Designing a minibinder against an ImmA/IrrE family metallo-endopeptidase

The surface covered by this binder was a set of strands and adjoining loops on the ImmA/IrrE family metallo-endopeptidase of a Clostridiales bacterium. It presented aromatic and aliphatic side chains alongside a few polar and charged ones. Every structure here was modelled, and every effect came from a computed assessment of the interface rather than a measurement.

The target sequence: MDKFVITKANQLKKKYATNDPFKILKELGVHVKYNYDFKHLKAFYYIMLGIPYVVINGALEEAERRTVAAHELGHHIFHRQLAKTSPFREIGFYDMKSTPEYEANLFASELLIDEEDLIMLLKEESDYFKICSVLEVCPELMAFKINNMNKKGCQYKIPITYKSDFLAK

The starting binder, 71 residues long: MKRYTKKQVKELLKELKADGVIDDDEFFKRLFDFFDLNGDGDGDLTDEQQKFFNDLVMIFGDDARDRLRRR

This is the structural model for those sequences.
């Protein structure tokens, strides 16, 4: 499954010649709206009467706006059926919420963070937050990316704690 | 929770369309069909329609809320 998500992120970057989630959303016919009244919600994805919407908390800083836009684009690519349906049937599917959020985060990390660029910066720069600033991503998504690299055998330090649902609520 | 009437929803949707906030004619038609606004009927939204209307207000944010407050 991870390979499928990674491959799709790279295909979209190639097809549209960009890693900008806002440009890709526009090309795919997804409407982007901003809501300034969210207190804790950062973004959501919803298909209303067949029309896909990404709604972003307008108070978010730019790096976080990019991160949530890429996350919700992941839902558009992989989870459209979940966004169309009535409330879930409760039988046996709590892991589906965890799995779709993991997939959306994986997609966002692959879209926004070039692994070769990150490896170069990790070798040259010791300041984690400077690396995040250079790559224009929020620290939580960067930590997600590095953690997945470490699962494959890398040994890079992650100086923050993150949650797999850091973009939810 | 404020419950809206079909008249209030119809006026909101017409204003959003006229102002270009809703620029898709088919989407506008589907909204009218869902809320049963094509006739001259009035009354409160059903529970299902009200839940859907809350989602619509969340999507359109200030565009919807500002217009609802002016009424």
């Amino acid at each position: 499954m991870d390979k499928f998500v990674i491959t799709k992120a790279n295909q979209l970057k190639k097809k549209y010649a960009t890693n900008d989630p806002f440009k890709i959303l526009k090309e795919l016919g997804v409407h982007v709206k901003y809501n300034y009244d969210f207190k804790h919600l950062k973004a959501f994805y919803y298909i209303m009467l067949g029309i896909p919407y990404v709604v972003i908390n307008g108070a978010l800083e730019e790096a976080e706006r990019r991160t949530v836009a890429a996350h919700e684009l992941g839902h558009h690519i992989f989870h459209r059926q979940l966004a169309k349906t009535s409330p879930f049937r409760e039988i046996g599917f709590y892991d589906m919420k965890s799995t779709p959020e993991y997939e959306a985060n994986l997609f966002a990390s692959e879209l926004l963070i070039d692994e070769e660029d990150l490896i170069m910066l990790l070798k040259e720069e010791s300041d984690y937050f400077k690396i995040c600033s250079v790559l224009e991503v929020c620290p939580e998504l960067m930590a997600f990316k590095i953690n997945n690299m470490n699962k494959k055998g890398c040994q890079y330090k992650i100086p923050i704690t993150y949650k797999s649902d850091f973009l939810a609520k | 929770m404020k419950r809206y009437t079909k008249k209030q929803v119809k006026e909101l949707l017409k204003e959003l369309k006229a102002d270009g906030v809703i620029d898709d004619d088919e989407f506008f038609k589907r909204l009218f069909d869902f809320f049963d606004l094509n006739g001259d009927g009035d009354g409160d939204l059903t529970d299902e329609q009200q839940k859907f209307f809350n989602d619509l207000v969340m999507i359109f944010g200030d565009d919807a809320r500002d217009r609802l407050r002016r009424r």

The binder's second helix lay against target Leu49 and its neighbours, while its third helix crossed target Phe44, Tyr46, Met48, Tyr53 and Val55. From the fourth helix, Arg65 formed a salt bridge with target Asp37. Each variant was made from the best design up to that point, which we will call the parent.

1. With R30Q, in the second helix, computed binding went down. The parent's Arg30 had rested against target Leu49 and hydrogen-bonded to its backbone. Glutamine is shorter and uncharged, so it may have been unable to do the same, but the variant could not be placed reliably on the target and its contacts remained unknown.

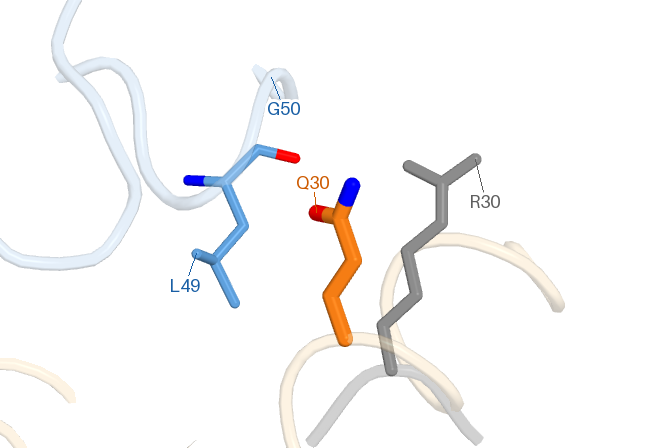
R30Q is shown near target Leu49 and Gly50, with the old side chain in gray, the new one in orange and the target's residues in blue. In every panel, a dashed line is a polar contact in that particular model; the description keeps to bonds found in a majority of the models.

2. The predicted effect of R30L/L56M/F60M was strongly negative. Besides removing the hydrogen-bonding arginine, it altered two third-helix residues: Leu56, which had touched target Met48, and Phe60, which had met target Lys33 and Tyr53. Again the binding geometry was uncertain, and the loss could not be assigned to any one replacement.

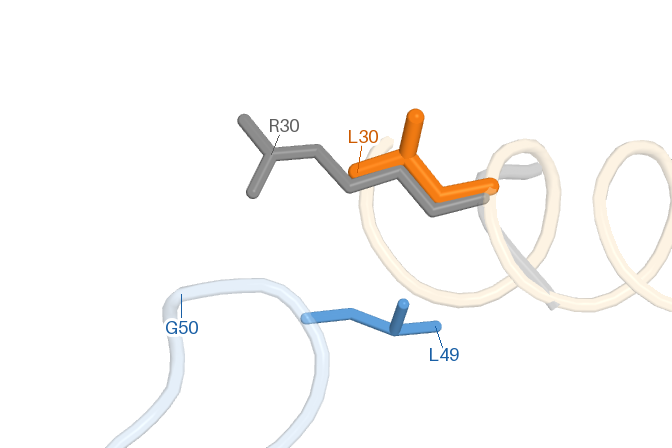
R30L appears beside target Leu49 and Gly50, with the variant laid onto the parent's pose.

3. D55I, in the third helix, was expected to enhance affinity greatly. Asp55 had touched and hydrogen-bonded to target Tyr46. Isoleucine gave up that bond but lay against both Tyr46 and Met48 of the target, while binder Ile59 lost its contact with the tyrosine. A hydrocarbon side chain probably suited this greasy patch better than a carboxylate, which is costly to withdraw from water. This variant became the parent.

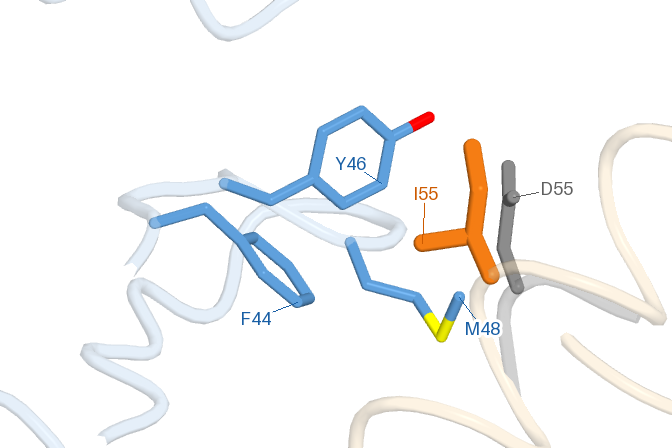
D55I is shown with target Phe44, Tyr46 and Met48.

4. Computed binding went up with F34Y, in the second helix. Phe34 had made no consistent contact with the target, whereas the tyrosine reached target Leu49. The slightly longer side chain may have helped binder Arg30 and Leu31 enclose that loop residue. F34Y was carried forward with D55I.

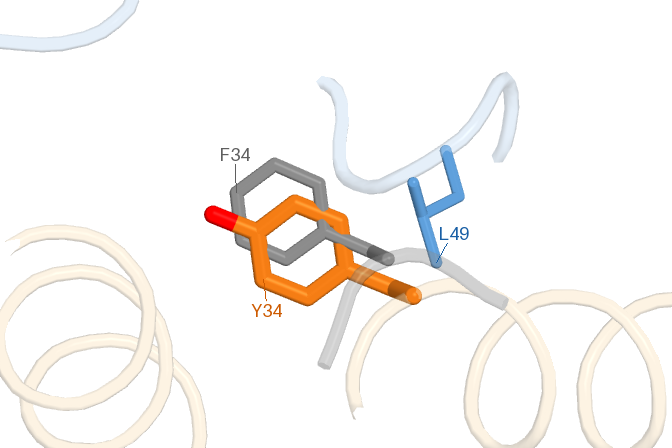
F34Y is shown next to target Leu49.

5. For F27L, also in the second helix, the predicted effect was negative. The phenyl ring had spanned target Met48, Leu49, Ile51 and Tyr53, and leucine retained all but Leu49. Binder Ile55 also lost touch with target Met48. New contacts elsewhere, including a backbone hydrogen bond from binder Val21 to target Lys33, apparently did not make up for the smaller side chain.

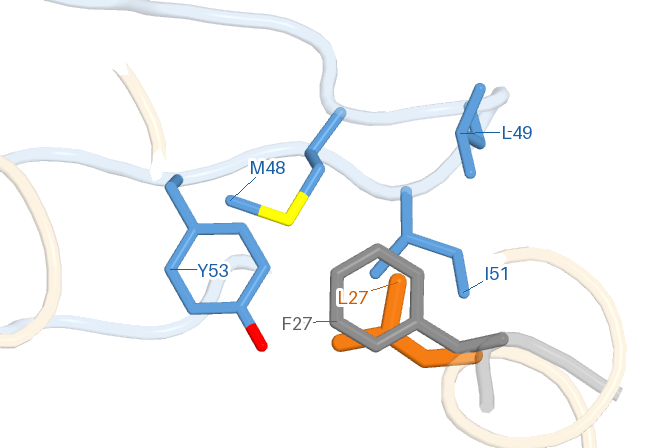
F27L is shown among target Met48, Leu49, Ile51 and Tyr53.

6. I59V, in the third helix, was expected to reduce affinity. Valine met the same target residues as isoleucine, namely Phe44, Met48, Tyr53 and Val55, although the contact between binder Ile55 and target Met48 disappeared. Being one carbon smaller, it probably filled this hydrophobic site less snugly.

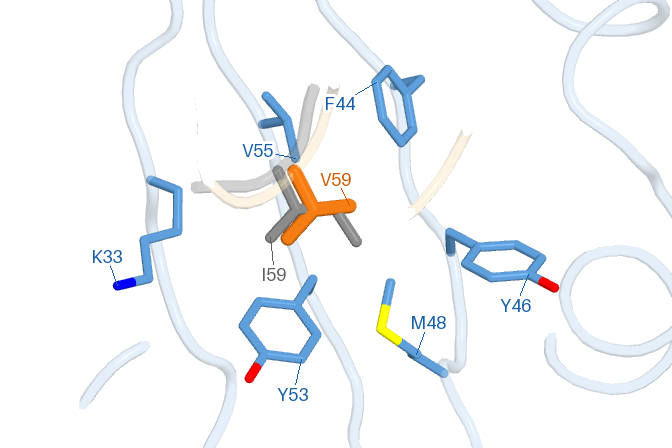
I59V is shown with target Lys33, Phe44, Tyr46, Met48, Tyr53 and Val55.

7. D24N/F52L/R69E sent computed binding sharply down. In the third helix, Phe52 had covered target Met48 and Leu49, and leucine kept only Met48. Asp24, in a binder loop, had grazed target Ile51, while asparagine found no stable partner. Position 69, in the fourth helix, had none before or after. Reduced packing or altered charges could have mattered, but this variant did not separate them.

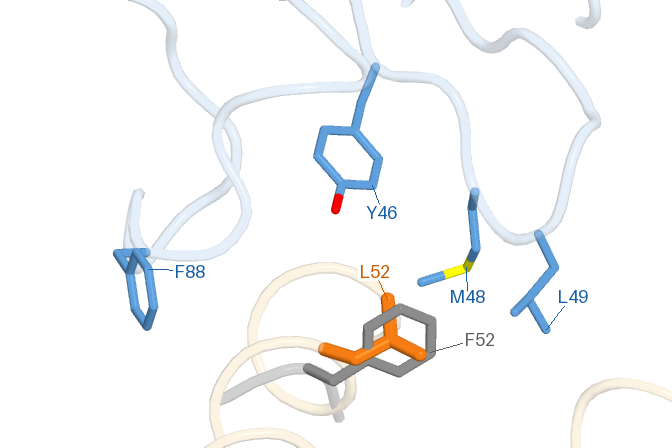
F52L is shown with target Tyr46, Met48, Leu49 and Phe88.

8. The predicted effect of L56F, in the third helix, was about neutral. Both side chains leaned on target Met48, and binder Phe60 regained a contact with target Tyr53 that had faded since the start. The position seemed to accommodate a ring without profiting from it, and the parent kept Leu56.

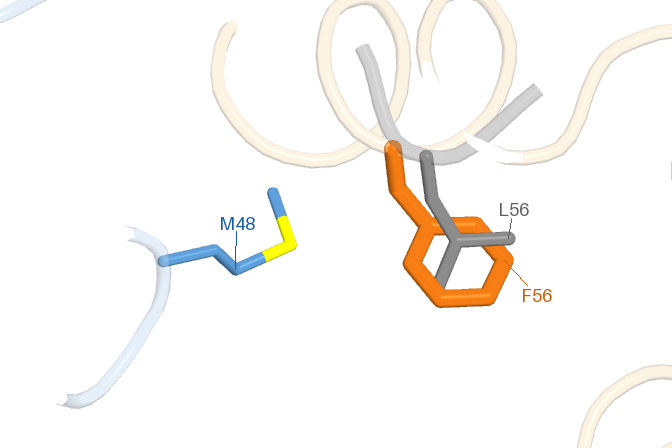
L56F is shown beside target Met48.

9. R30I was expected to reduce affinity substantially. Isoleucine still touched target Leu49, but its side chain could not donate arginine's hydrogen bond to the backbone there. That loss may have contributed, as may the awkward fit of a side chain that branches so close to the helix backbone.

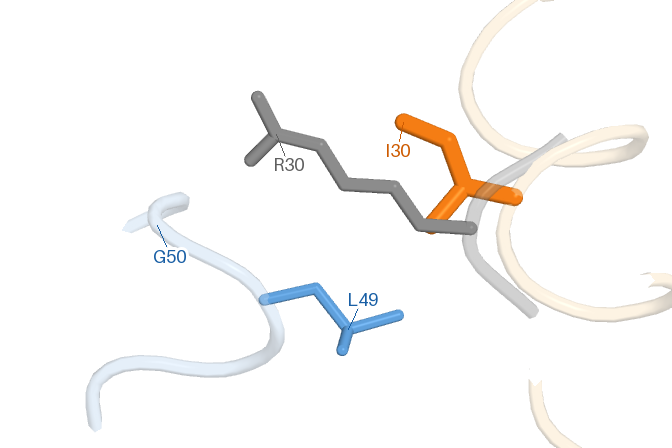
R30I is shown with target Leu49 and Gly50.

10. D23E left computed binding essentially unchanged. Neither aspartate nor glutamate at this binder loop position engaged the target consistently, so lengthening the side chain while keeping its charge presumably made little difference to the interface. The replacement was not retained.

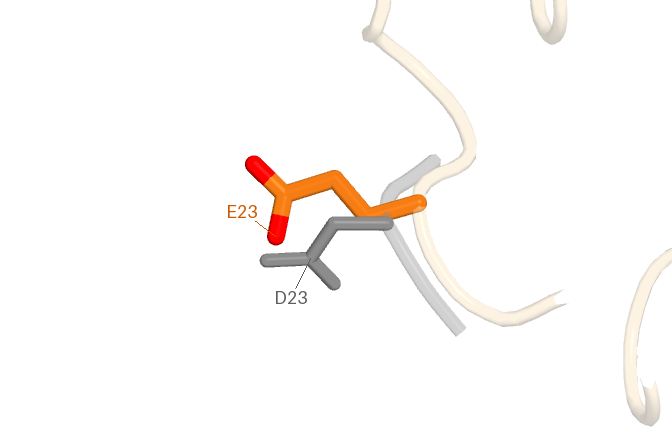
D23E is shown with no target residue near enough to be drawn.

11. I55F had a strongly negative predicted effect. The ring kept isoleucine's contacts with target Tyr46 and Met48 and added Phe44, and binder Val21 and Asp24 gained hydrogen bonds to target Lys33 and His31, respectively. However, binder Phe27 parted from target Leu49, binder Leu56 from target Met48, and binder Ile59 from target Tyr53. The bulkier residue seemed to gain its own contacts at the expense of the surrounding packing.

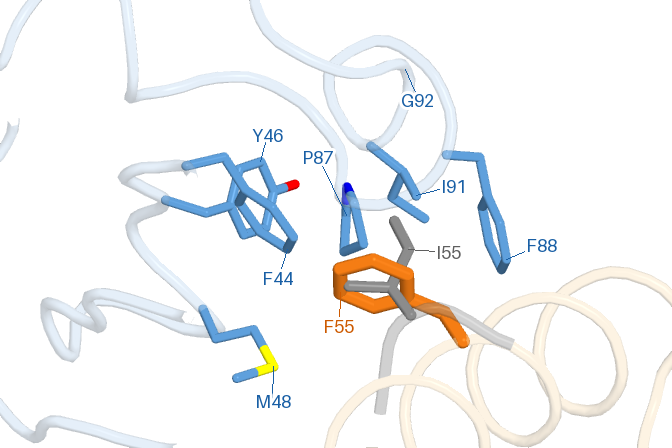
I55F is shown amid target residues including Phe44, Tyr46, Met48 and Phe88.

12. With Y34W, affinity was expected to stay about the same. Tyrosine had rested on target Leu49, whereas tryptophan only brushed it. Close packing by this binder position was therefore perhaps not the whole reason for the earlier gain from tyrosine, which remained in the parent.

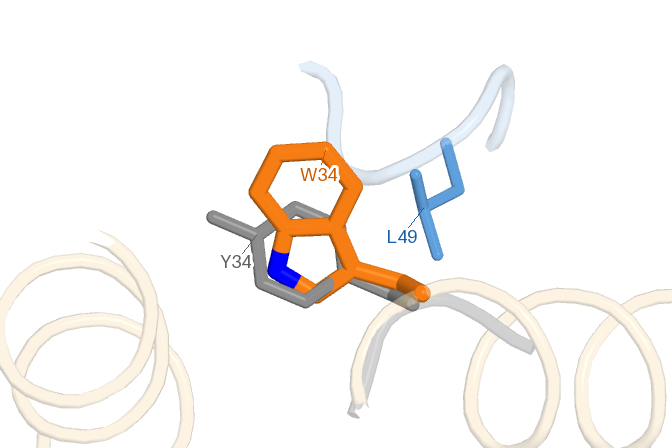
Y34W is shown near target Leu49.

13. Computed binding held roughly level with R30L/Y34R/V57T, and the parent was kept. Binder Leu30 touched target Leu49 without arginine's hydrogen bond, and binder Arg34 lost tyrosine's contact with that same residue. In the third helix, Thr57 skimmed target Asn35 as valine had. The contacts did not explain why these losses were tolerated, but the hydrogen bond was evidently dispensable in this combination.

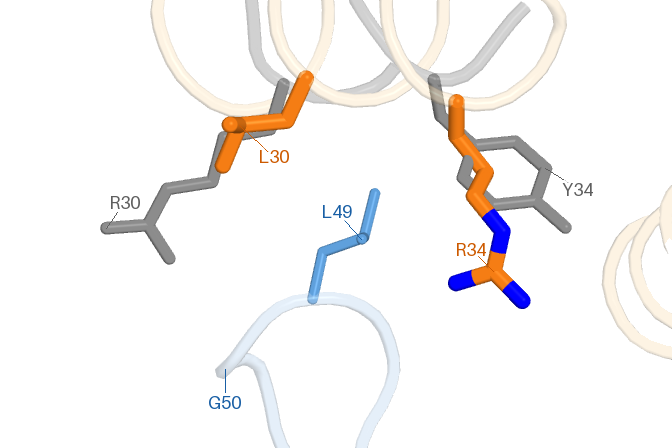
R30L and Y34R are shown with target Leu49 and Gly50.

14. I55F/M58L/I59V, all in the third helix, was expected to reduce affinity greatly. Phe55 extended its reach to target Phe44 and Phe88. Binder Leu58 kept the backbone hydrogen bond to target Asn35 and the contact with Phe38 but lost Phe44, while binder Val59 lost target Phe44 and Tyr53. Binder Phe27 again left target Leu49. I55F and I59V had each been unfavorable alone, and setting a smaller residue near the large ring brought no rescue.

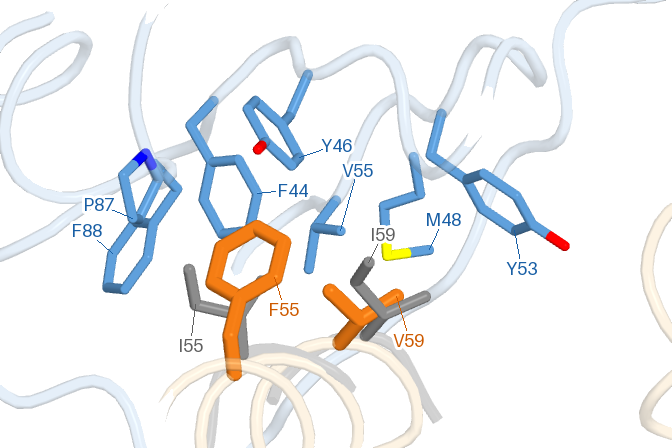
I55F and I59V are shown with target Phe44, Tyr46, Met48, Tyr53, Val55, Pro87 and Phe88.

15. After F60M, computed binding went down. The parent's Phe60 lay against target Lys33, whereas methionine made only glancing contact with that lysine and with target Tyr53. A flat, rigid ring probably offered the hydrocarbon stem of the lysine a better surface than a flexible chain did.

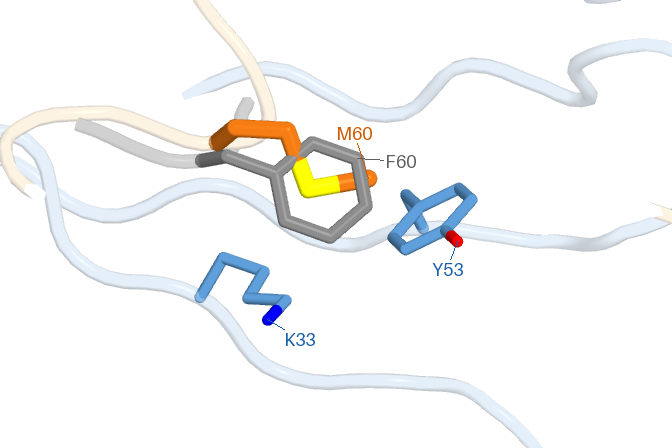
F60M is shown with target Lys33 and Tyr53.

16. For L31D, in the second helix, the predicted effect was large and negative. Leu31 had nestled against target Leu49, which aspartate scarcely reached, and binder Ile55 lost its contact with target Met48. Placing a charge beside a hydrophobic side chain was probably costly, and aspartate is also a poorer helix former than leucine.

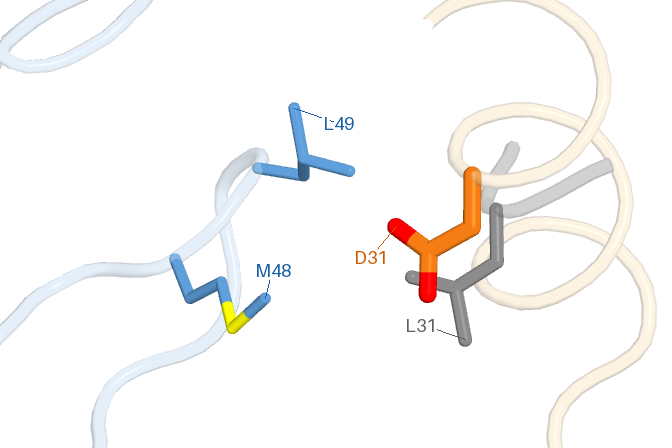
L31D is shown beside target Met48 and Leu49.

17. With F52L/L56F/R69E, computed binding went up, and all three replacements entered the parent. Binder Leu52 kept phenylalanine's contacts with target Met48 and Leu49 and added Tyr46. Binder Phe56 stayed on target Met48, and binder position 69 still had no steady partner. Elsewhere, binder Phe60 gained target Tyr53 and binder Phe27 lost target Leu49. Recall that L56F alone had been neutral, and that F52L/R69E had fared badly with D24N. The smaller residue at 52 and the larger one a helical turn away may have complemented each other, although no variant isolated that pair.

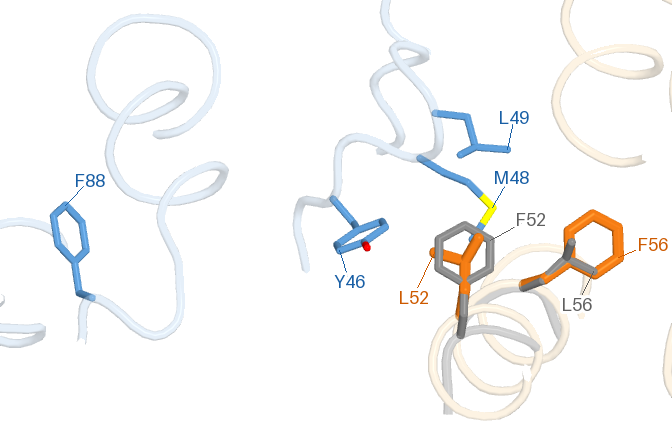
F52L and L56F are shown with target Tyr46, Met48, Leu49 and Phe88.

18. I59L was expected to reduce affinity sharply, so the parent kept isoleucine. Leucine touched the same target residues, Phe44, Met48, Tyr53 and Val55, and the contacts alone did not explain the drop. Taken with the valine result, it suggested that this site was sensitive to both the volume and the branching of the side chain.

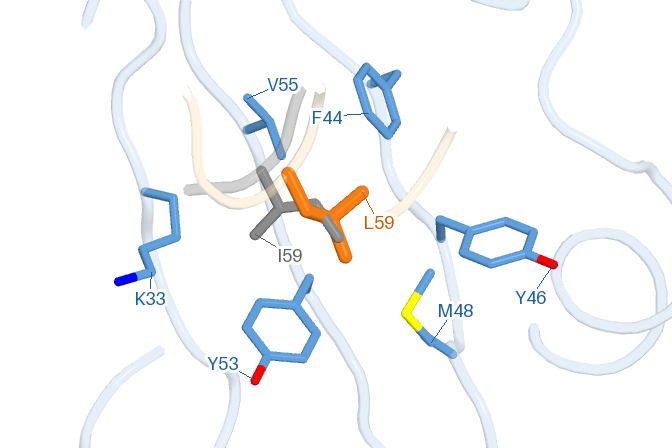
I59L is shown with target Lys33, Phe44, Tyr46, Met48, Tyr53 and Val55.

The best design overall was variant 17, which carried F34Y/F52L/D55I/L56F/R69E relative to the start. Its interface was modelled with confidence, and its predicted binding was far better than that of the starting binder.

Its sequence: MKRYTKKQVKELLKELKADGVIDDDEFFKRLFDYFDLNGDGDGDLTDEQQKLFNIFVMIFGDDARDRLERR

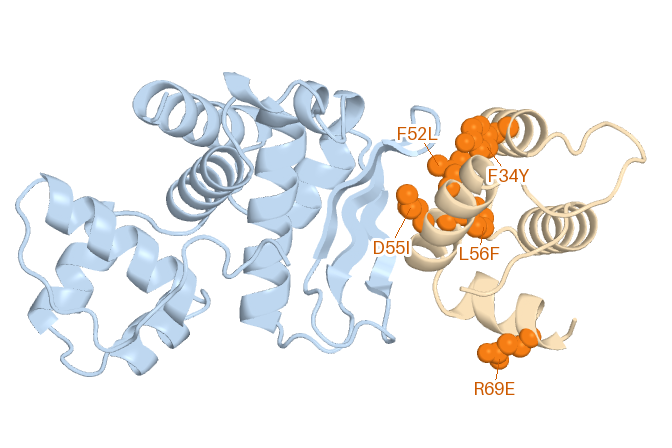
The whole final complex is shown with the target in pale blue, the binder in pale orange and the side chains that differ from the start as orange spheres.

So what did this target want from a binder? The predictions favored closely fitted hydrophobic side chains over the strand surface around target Met48. On the binder's third helix, that meant isoleucine at 55, which gave the largest gain, isoleucine at 59, and phenylalanine at 60 against target Lys33 and Tyr53. Binder Leu52 and Phe56 were favored as part of a combination with Glu69. Binder Met58 kept its backbone hydrogen bond to target Asn35, and binder Arg65 its salt bridge to target Asp37, though neither was tested alone.

On the second helix, the predictions favored phenylalanine at 27 and a group surrounding target Leu49: leucine at 31, tyrosine or tryptophan at 34, and arginine at 30, although one combination did about as well with both 30 and 34 replaced. They argued against aspartate at binder positions 31 and 55, a bulky ring at 55, glutamine or isoleucine at 30, and trading the rings at 27 and 60 for leucine and methionine, respectively. At 59 they disfavored even valine and leucine, isoleucine's closest relatives.